User: The target is the archaeal signal recognition particle 19 kDa protein: MAYDDDTAIVLWPEYFDSGLTRAQGRRLPTALCVKQPSLDMIAKGAILLDLEYRVIEDKSYPSDWPSKRGCVRVEKGKMKKSEILPKIGEILVKNQK

The starting minibinder is: SYRMRGARIREMLDLIEEFVHESIGNRRDAAMLLRMIDRLKAATQAAADAGSDARFEAVDRDIRAFKQELFRKLMAAKPGQDQ

The two are predicted to dock like this:
């Protein structure tokens, strides 16, 4: 059964975490990452980018299994994943004072 | 229903309002953005009261334009300039 993999992506907090190595799940340069990113701020970033989103609090990123940090699922709309991730990172960094 | 549509928009605007308080340190910019949010909330209520698809579509366009302005102000801010 086909699901909406082409139109949706999952935004894991580990993608944006400056305290993790890339092997542990970080996907952006540390300049676009923050310490212990929150699901709340990731969701607000999705709102600002006009993306439909859903917060899923009980999921774990595979390489960070014990943390159960949750995720934010977004519909891509017209933006590519390669555009969404850096923009979310920028929003998180600007919120970090 | 129009009431539910309006309530959903109000909830989203409340979240954006929180974001402005948390992330826009320039007091003048934050005040301007908060006033724009208040106007958007009023327009949303008016659209719900009128039961008008066209008014809700206008609100949606205005909110999209506001989000673009908010994003521009966020990205233009320099580290250490928030007060």
């Amino acid at each position: 059964m086909a699901y909406d993999d082409d139109t949706a992506i999952v935004l894991w907090p580990e993608y944006f975490d400056s305290g993790l190595t890339r092997a542990q799940g970080r996907r952006l340069p540390t300049a676009l990452c923050v310490k212990q990113p929150s699901l709340d701020m990731i969701a607000k970033g999705a709102i600002l980018l006009d993306l439909e989103y859903r917060v899923i609090e009980d999921k774990s990123y595979p390489s960070d299994w014990p943390s159960k940090r949750g995720c934010v699922r977004v519909e891509k709309g017209k933006m590519k994943k390669s555009e969404i991730l850096p923009k979310i990172g920028e929003i998180l960094v600007k919120n970090q004072k | 229903s129009y009431r539910m549509r309006g309530a959903r928009i109000r909830e989203m605007l409340d979240l954006i309002e929180e974001f402005v308080h948390e992330s826009i340190g320039n007091r003048r910019d934050a005040a301007m953005l908060l006033r724009m949010i208040d106007r958007l909330k009023a327009a949303t209520q008016a659209a719900a009261d009128a039961g008008s698809d066209a008014r809700f579509e206008a609100v949606d366009r205005d909110i999209r334009a506001f989000k673009q302005e908010l994003f521009r102000k966020l990205m233009a801010a320099k580290p250490g300039q928030d007060q």

Where do they meet?

Reply: The site is mostly helical. The target's Met41, Ile47, Leu48, Leu49 and Ile91 form a hydrophobic patch, bordered by polar residues including Asp40, Lys44, Asp50, Lys94 and Asn95. The binder covers it with helices 1 and 3. All structures and changes in binding described here come from computation, not measurement.

User: Take the best design so far as the parent sequence in each round. What does R64V do?

Reply: Predicted binding is reduced. The binder's Arg64, in helix 3, lightly contacts the target's Asp50, and with valine the complex cannot be modelled reliably. A long, positive side chain probably helps near that carboxylate.

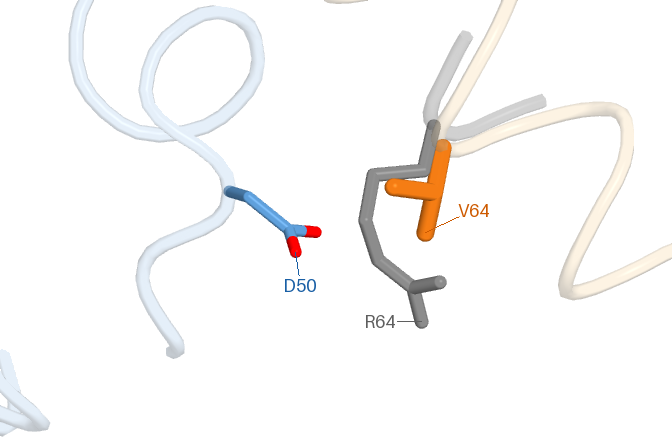
R64V beside target Asp50, with the old side chain gray, the new one orange and target residues blue. Throughout, dashed lines are the polar contacts of just the one model drawn; a bond that most other predictions lack is treated as absent in the text.

User: What about F19L, in helix 1?

Reply: It improves predicted binding and enters the parent sequence. Phe19 rests against the target's Met41, Lys44, Leu48 and Ile91, whereas leucine only brushes Met41, Lys44, Leu48 and Asn95. Lighter contact does not explain the gain, though the smaller hydrophobic side chain may be easier to accommodate.

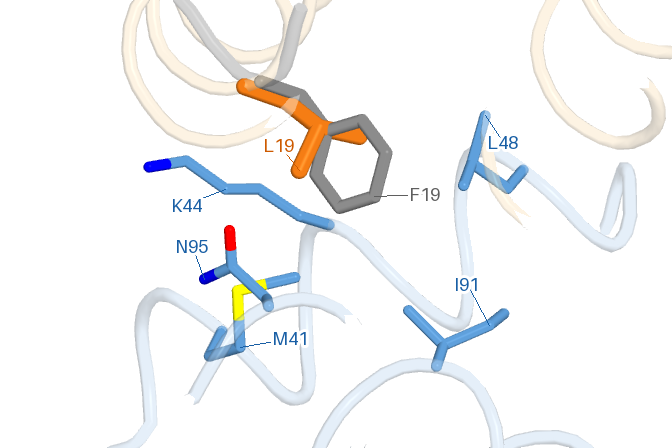
F19L among target Met41, Lys44, Leu48, Ile91 and Asn95.

User: And E18Y, next door?

Reply: Predicted binding is greatly reduced. Glu18 forms a salt bridge with the target's Lys44, despite lying near its negative Asp40. Tyrosine removes the charge and leaves the binder's placement uncertain, suggesting that the attraction outweighs the repulsion.

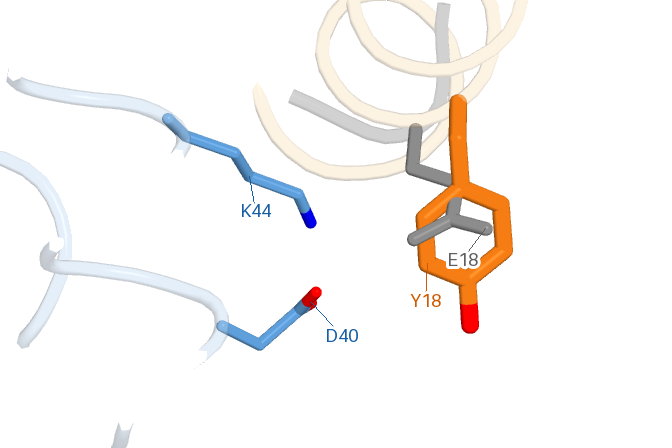
E18Y with target Asp40 and Lys44.

User: How does A77T fare in the loop after helix 3?

Reply: Predicted binding is essentially unchanged, so alanine stays. Both residues hydrogen-bond to the target's Lys94 through their backbone, which may be why the side chain matters little. The binder's Phe71 gains contact with target Leu49, without evident benefit.

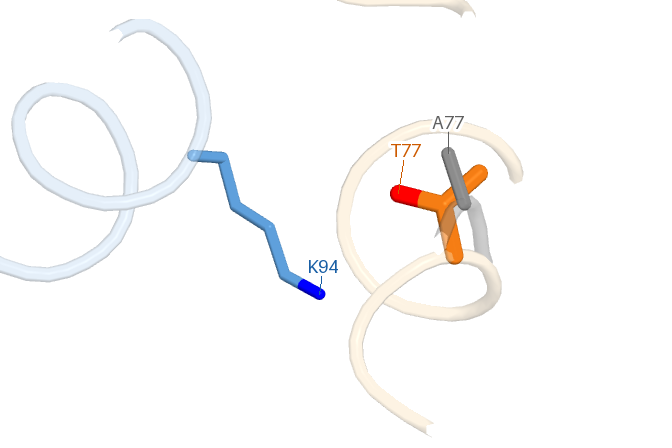
A77T beside target Lys94.

User: What happens with K67Q, in helix 3?

Reply: This mutation reduces predicted binding. Lys67 lies against the target's Ile47, hydrogen-bonds to that residue's backbone and forms a salt bridge with target Asp50. Glutamine gives no dependable model of the complex. It can donate hydrogen bonds, so the missing charge is a plausible cause.

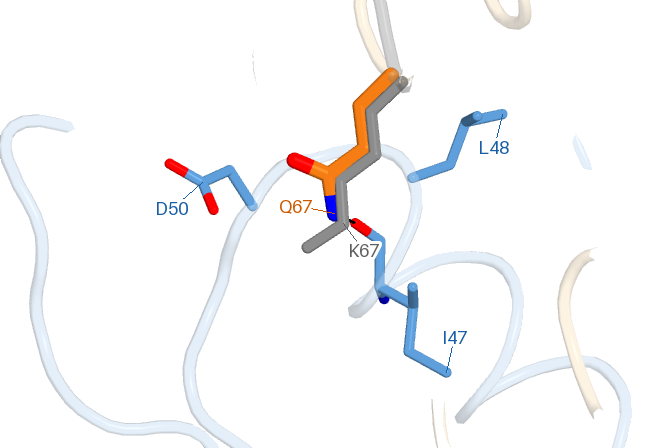
K67Q with target Ile47, Leu48 and Asp50.

User: Back in helix 1, what does I16L do?

Reply: Predicted binding is improved, and Leu16 is carried forward. Both isomers sit against the target's Ile47. Elsewhere, binder Phe71 gains contact with target Leu49, while binder Met75 loses contact with target Lys94. These shifts offer no clear explanation, but leucine generally suits a helix better than beta-branched isoleucine.

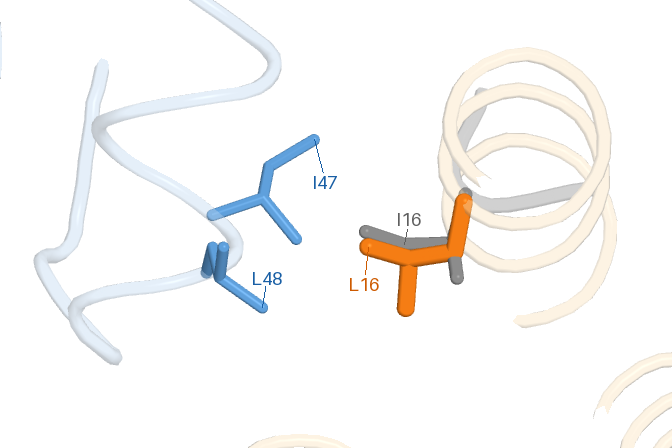
I16L near target Ile47 and Leu48.

User: And L19E?

Reply: Predicted binding is sharply reduced. In the parent sequence, Leu19 contacts the target's Met41; with glutamate, the binder has no trustworthy placement. Unlike leucine or phenylalanine, glutamate would bring a charge onto the hydrophobic patch, where shedding its water is probably costly.

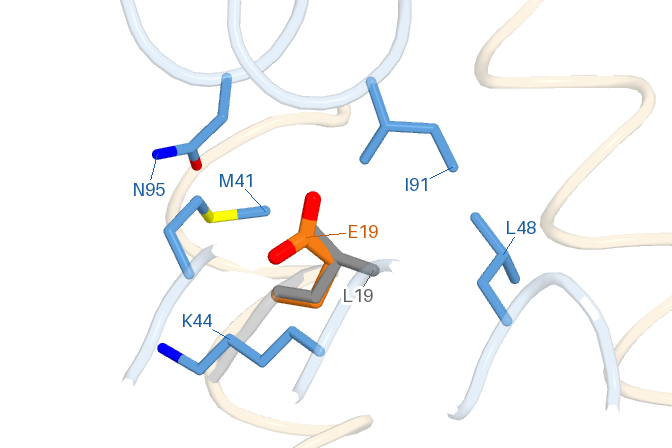
L19E laid onto the earlier design's pose, with target Met41, Lys44, Leu48, Ile91 and Asn95.

User: What comes of K67R?

Reply: It greatly reduces predicted binding. Arginine keeps the salt bridge to target Asp50 and the hydrogen bond to the backbone of target Ile47, but its packing shifts from Ile47 to Leu48. The binder's Ser23 gains packing with target Asn95, and its Arg64 loses packing with Asp50. Such modest changes hardly explain the loss; perhaps the broad guanidinium group fits less well than lysine's amine.

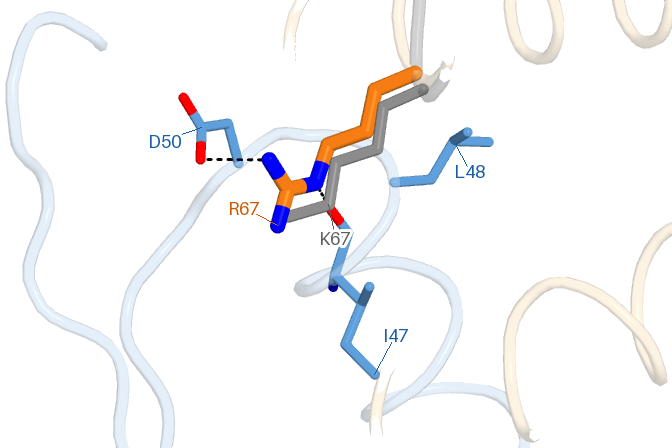
K67R beside target Ile47, Leu48 and Asp50.

User: And K67G?

Reply: Here too, predicted binding is much reduced. Glycine gives up lysine's interactions with target Ile47 and Asp50 and merely grazes Leu48. Elsewhere, helix 1 gains some packing while helix 3 loses some. Besides removing the salt bridge, glycine may destabilize its helix.

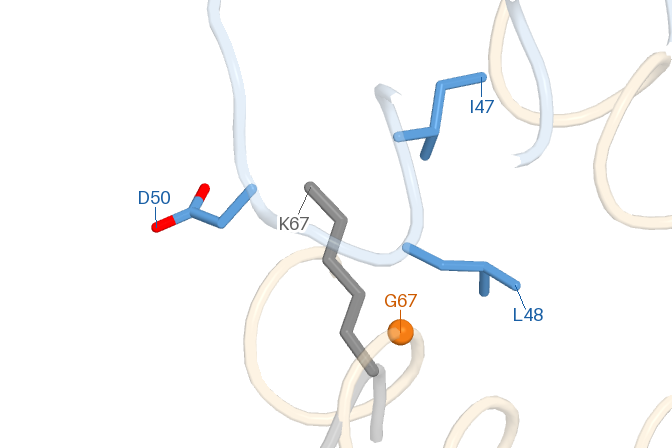
K67G with target Ile47, Leu48 and Asp50.

User: What does L70Y do, a turn along helix 3?

Reply: Predicted binding is strongly reduced. Leu70 nestles against the target's Leu48, and the tyrosine variant yields no reliable arrangement. Its larger, hydroxyl-bearing ring may not fit this nonpolar spot.

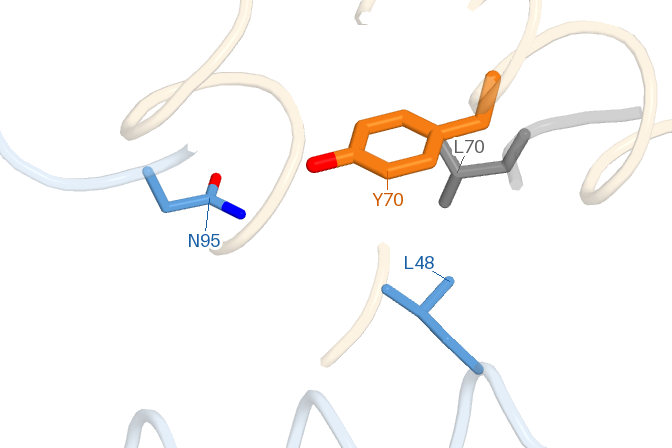
L70Y near target Leu48 and Asn95.

User: How about K67D?

Reply: The reduction in predicted binding is large. Aspartate puts a negative charge where lysine pairs with the target's Asp50, so repulsion is likely, although the model is too uncertain to show it. With glutamine, arginine and glycine also falling short, this position seems to need lysine's shape as well as its charge.

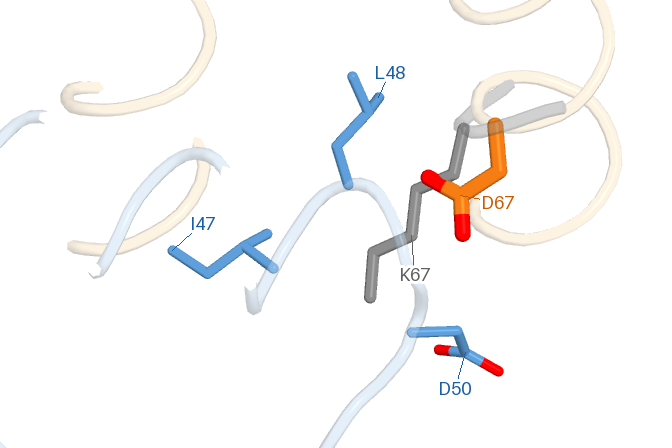
K67D laid onto the earlier design's pose, with target Ile47, Leu48 and Asp50.

User: What if one round combines M12V, L19S and L74Y?

Reply: Together they greatly reduce predicted binding. In the parent sequence, Met12 and Leu19 of helix 1 meet target Ile47 and Met41 respectively, while Leu74 of helix 3 meets target Ile91 and Lys94. The variant cannot be placed with confidence. Valine has less reach, serine is small and polar, and tyrosine adds bulk and a hydroxyl, but no single mutation can be blamed.

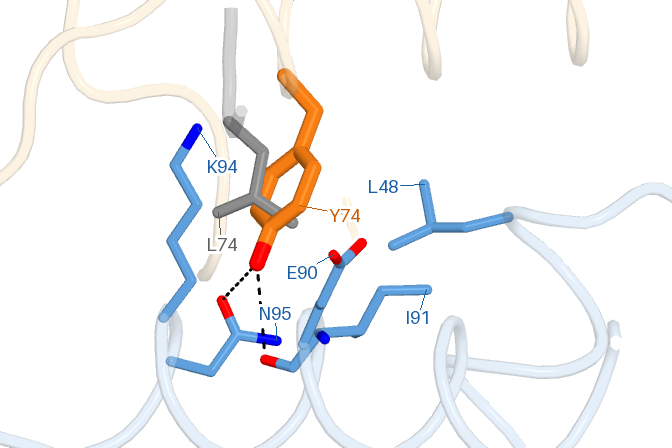
L74Y among target Leu48, Glu90, Ile91, Lys94 and Asn95.

User: And L74F alone?

Reply: Predicted binding is improved, so Phe74 joins the parent sequence. It keeps leucine's contacts with target Ile91 and Lys94 and also reaches Leu48 and Asn95. Binder Leu19 now meets target Lys44 and Leu48, and binder Met75 makes a backbone hydrogen bond to Lys94. Fuller coverage of the patch seems to outweigh losses elsewhere, including binder Lys67's hydrogen bond to target Ile47.

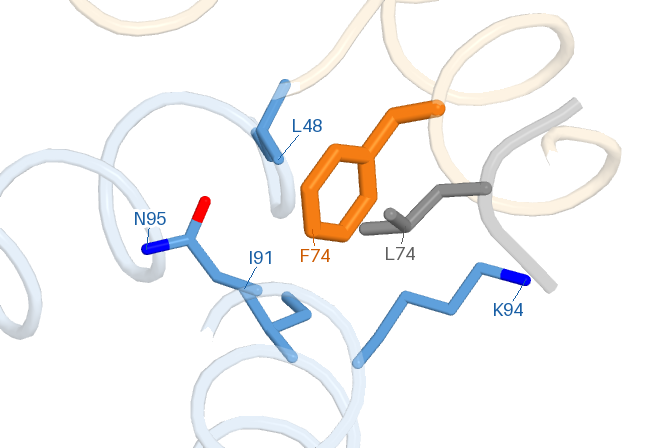
L74F with target Leu48, Ile91, Lys94 and Asn95.

User: What does F74D do?

Reply: It reduces predicted binding severely. The ring spanning target Leu48, Ile91, Lys94 and Asn95 is gone, and no convincing complex emerges. A short carboxylate is probably a poor match for this largely nonpolar surface, even with a lysine nearby.

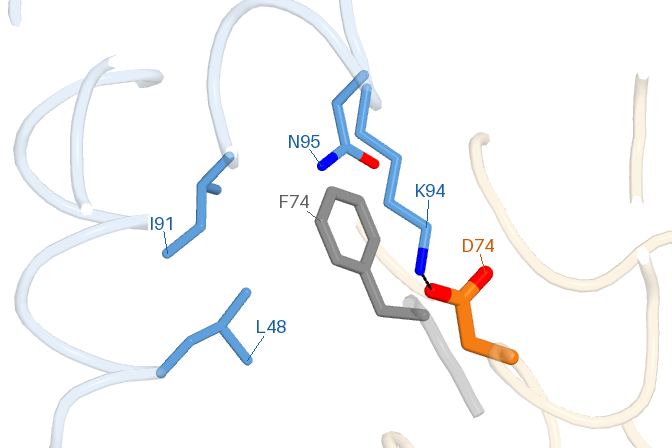
F74D with target Leu48, Ile91, Lys94 and Asn95.

User: How do S23N, I63F and F71Y fare together?

Reply: They improve predicted binding, and all are kept. In helix 1, Asn23 retains serine's hydrogen bond to target Asn95 and adds packing against it. In helix 3, Phe63 skims target Ile47, where isoleucine has no lasting contact, and Tyr71 keeps phenylalanine's contacts with target Leu48 and Ile91 but loses Leu49. The binder's Arg8 and Met12 also engage target Tyr53, while its Leu19 loses contact with target Met41. The credit cannot be assigned to any one mutation.

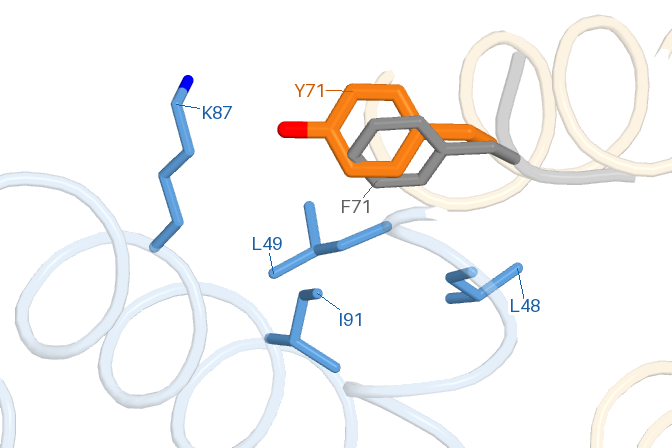
F71Y among target Leu48, Leu49, Lys87 and Ile91.

User: What about A76D, at the end of helix 3?

Reply: Predicted binding is about the same, and the parent sequence keeps Ala76. Alanine only grazes the target's Lys94, and aspartate makes no persistent contact, so the new charge probably sits in solvent.

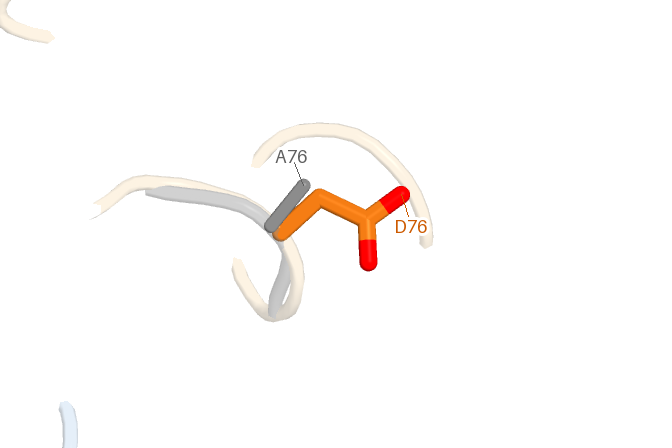
A76D, with no target residue close enough to be drawn.

User: And E18N, F74D and K78Y in one round?

Reply: Predicted binding is greatly reduced. The mutations remove the charge that Glu18 pairs with target Lys44, take Phe74's ring off the hydrophobic patch and replace Lys78, a loop residue in faint contact with target Lys94. The resulting arrangement is uncertain. F74D is very damaging alone and could suffice, so the effects of the others remain unknown.

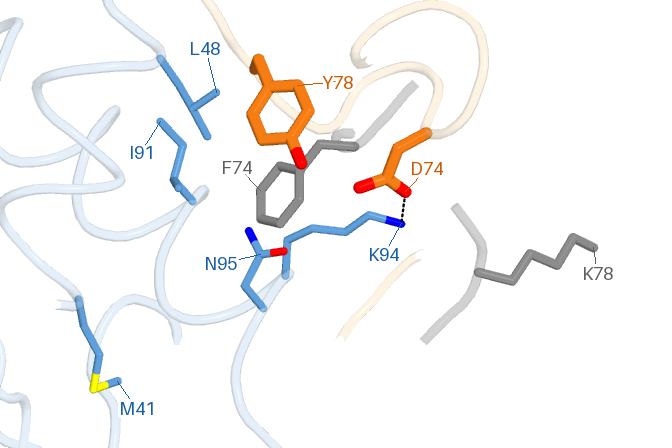
F74D and K78Y with target Met41, Leu48, Ile91, Lys94 and Asn95.

User: Which design ranks highest overall?

Reply: The one carrying I16L, F19L, S23N, I63F, F71Y and L74F. Its predicted binding is greatly improved over the start, and its interface is modelled with confidence.

Its sequence is: SYRMRGARIREMLDLLEELVHENIGNRRDAAMLLRMIDRLKAATQAAADAGSDARFEAVDRDFRAFKQELYRKFMAAKPGQDQ

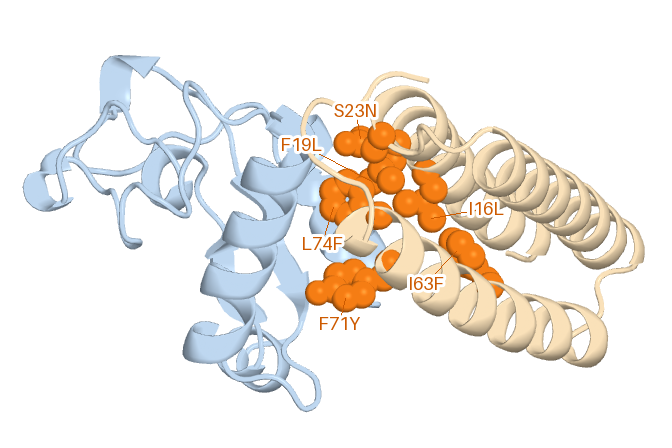
The whole final complex, with the target pale blue, the binder pale orange and side chains that differ from the start as orange spheres.

User: What does this target want from a binder?

Reply: The predictions favor well-fitted hydrophobic side chains over the target's Ile47, Leu48 and Ile91. On the binder, that means leucine at 16, 19 and 70 and phenylalanine at 74, supported by Met12, Leu15 and an aromatic ring at 71. The preferred size depends on position: leucine outranks phenylalanine at 19, and the reverse holds at 74.

Around that core, they favor complementary charges, with binder Glu18 and Glu22 facing target Lys44, and binder Arg64 and Lys67 facing target Asp50. Hydrogen bonds to the target's Tyr53, Lys94 and Asn95 complete the modelled rim, while binder positions 76 and 77 tolerate the mutations tried.

They disfavor acidic side chains at binder positions 19 and 74, tyrosine at 18 or 70, valine at 64 and every tested replacement for Lys67, even arginine.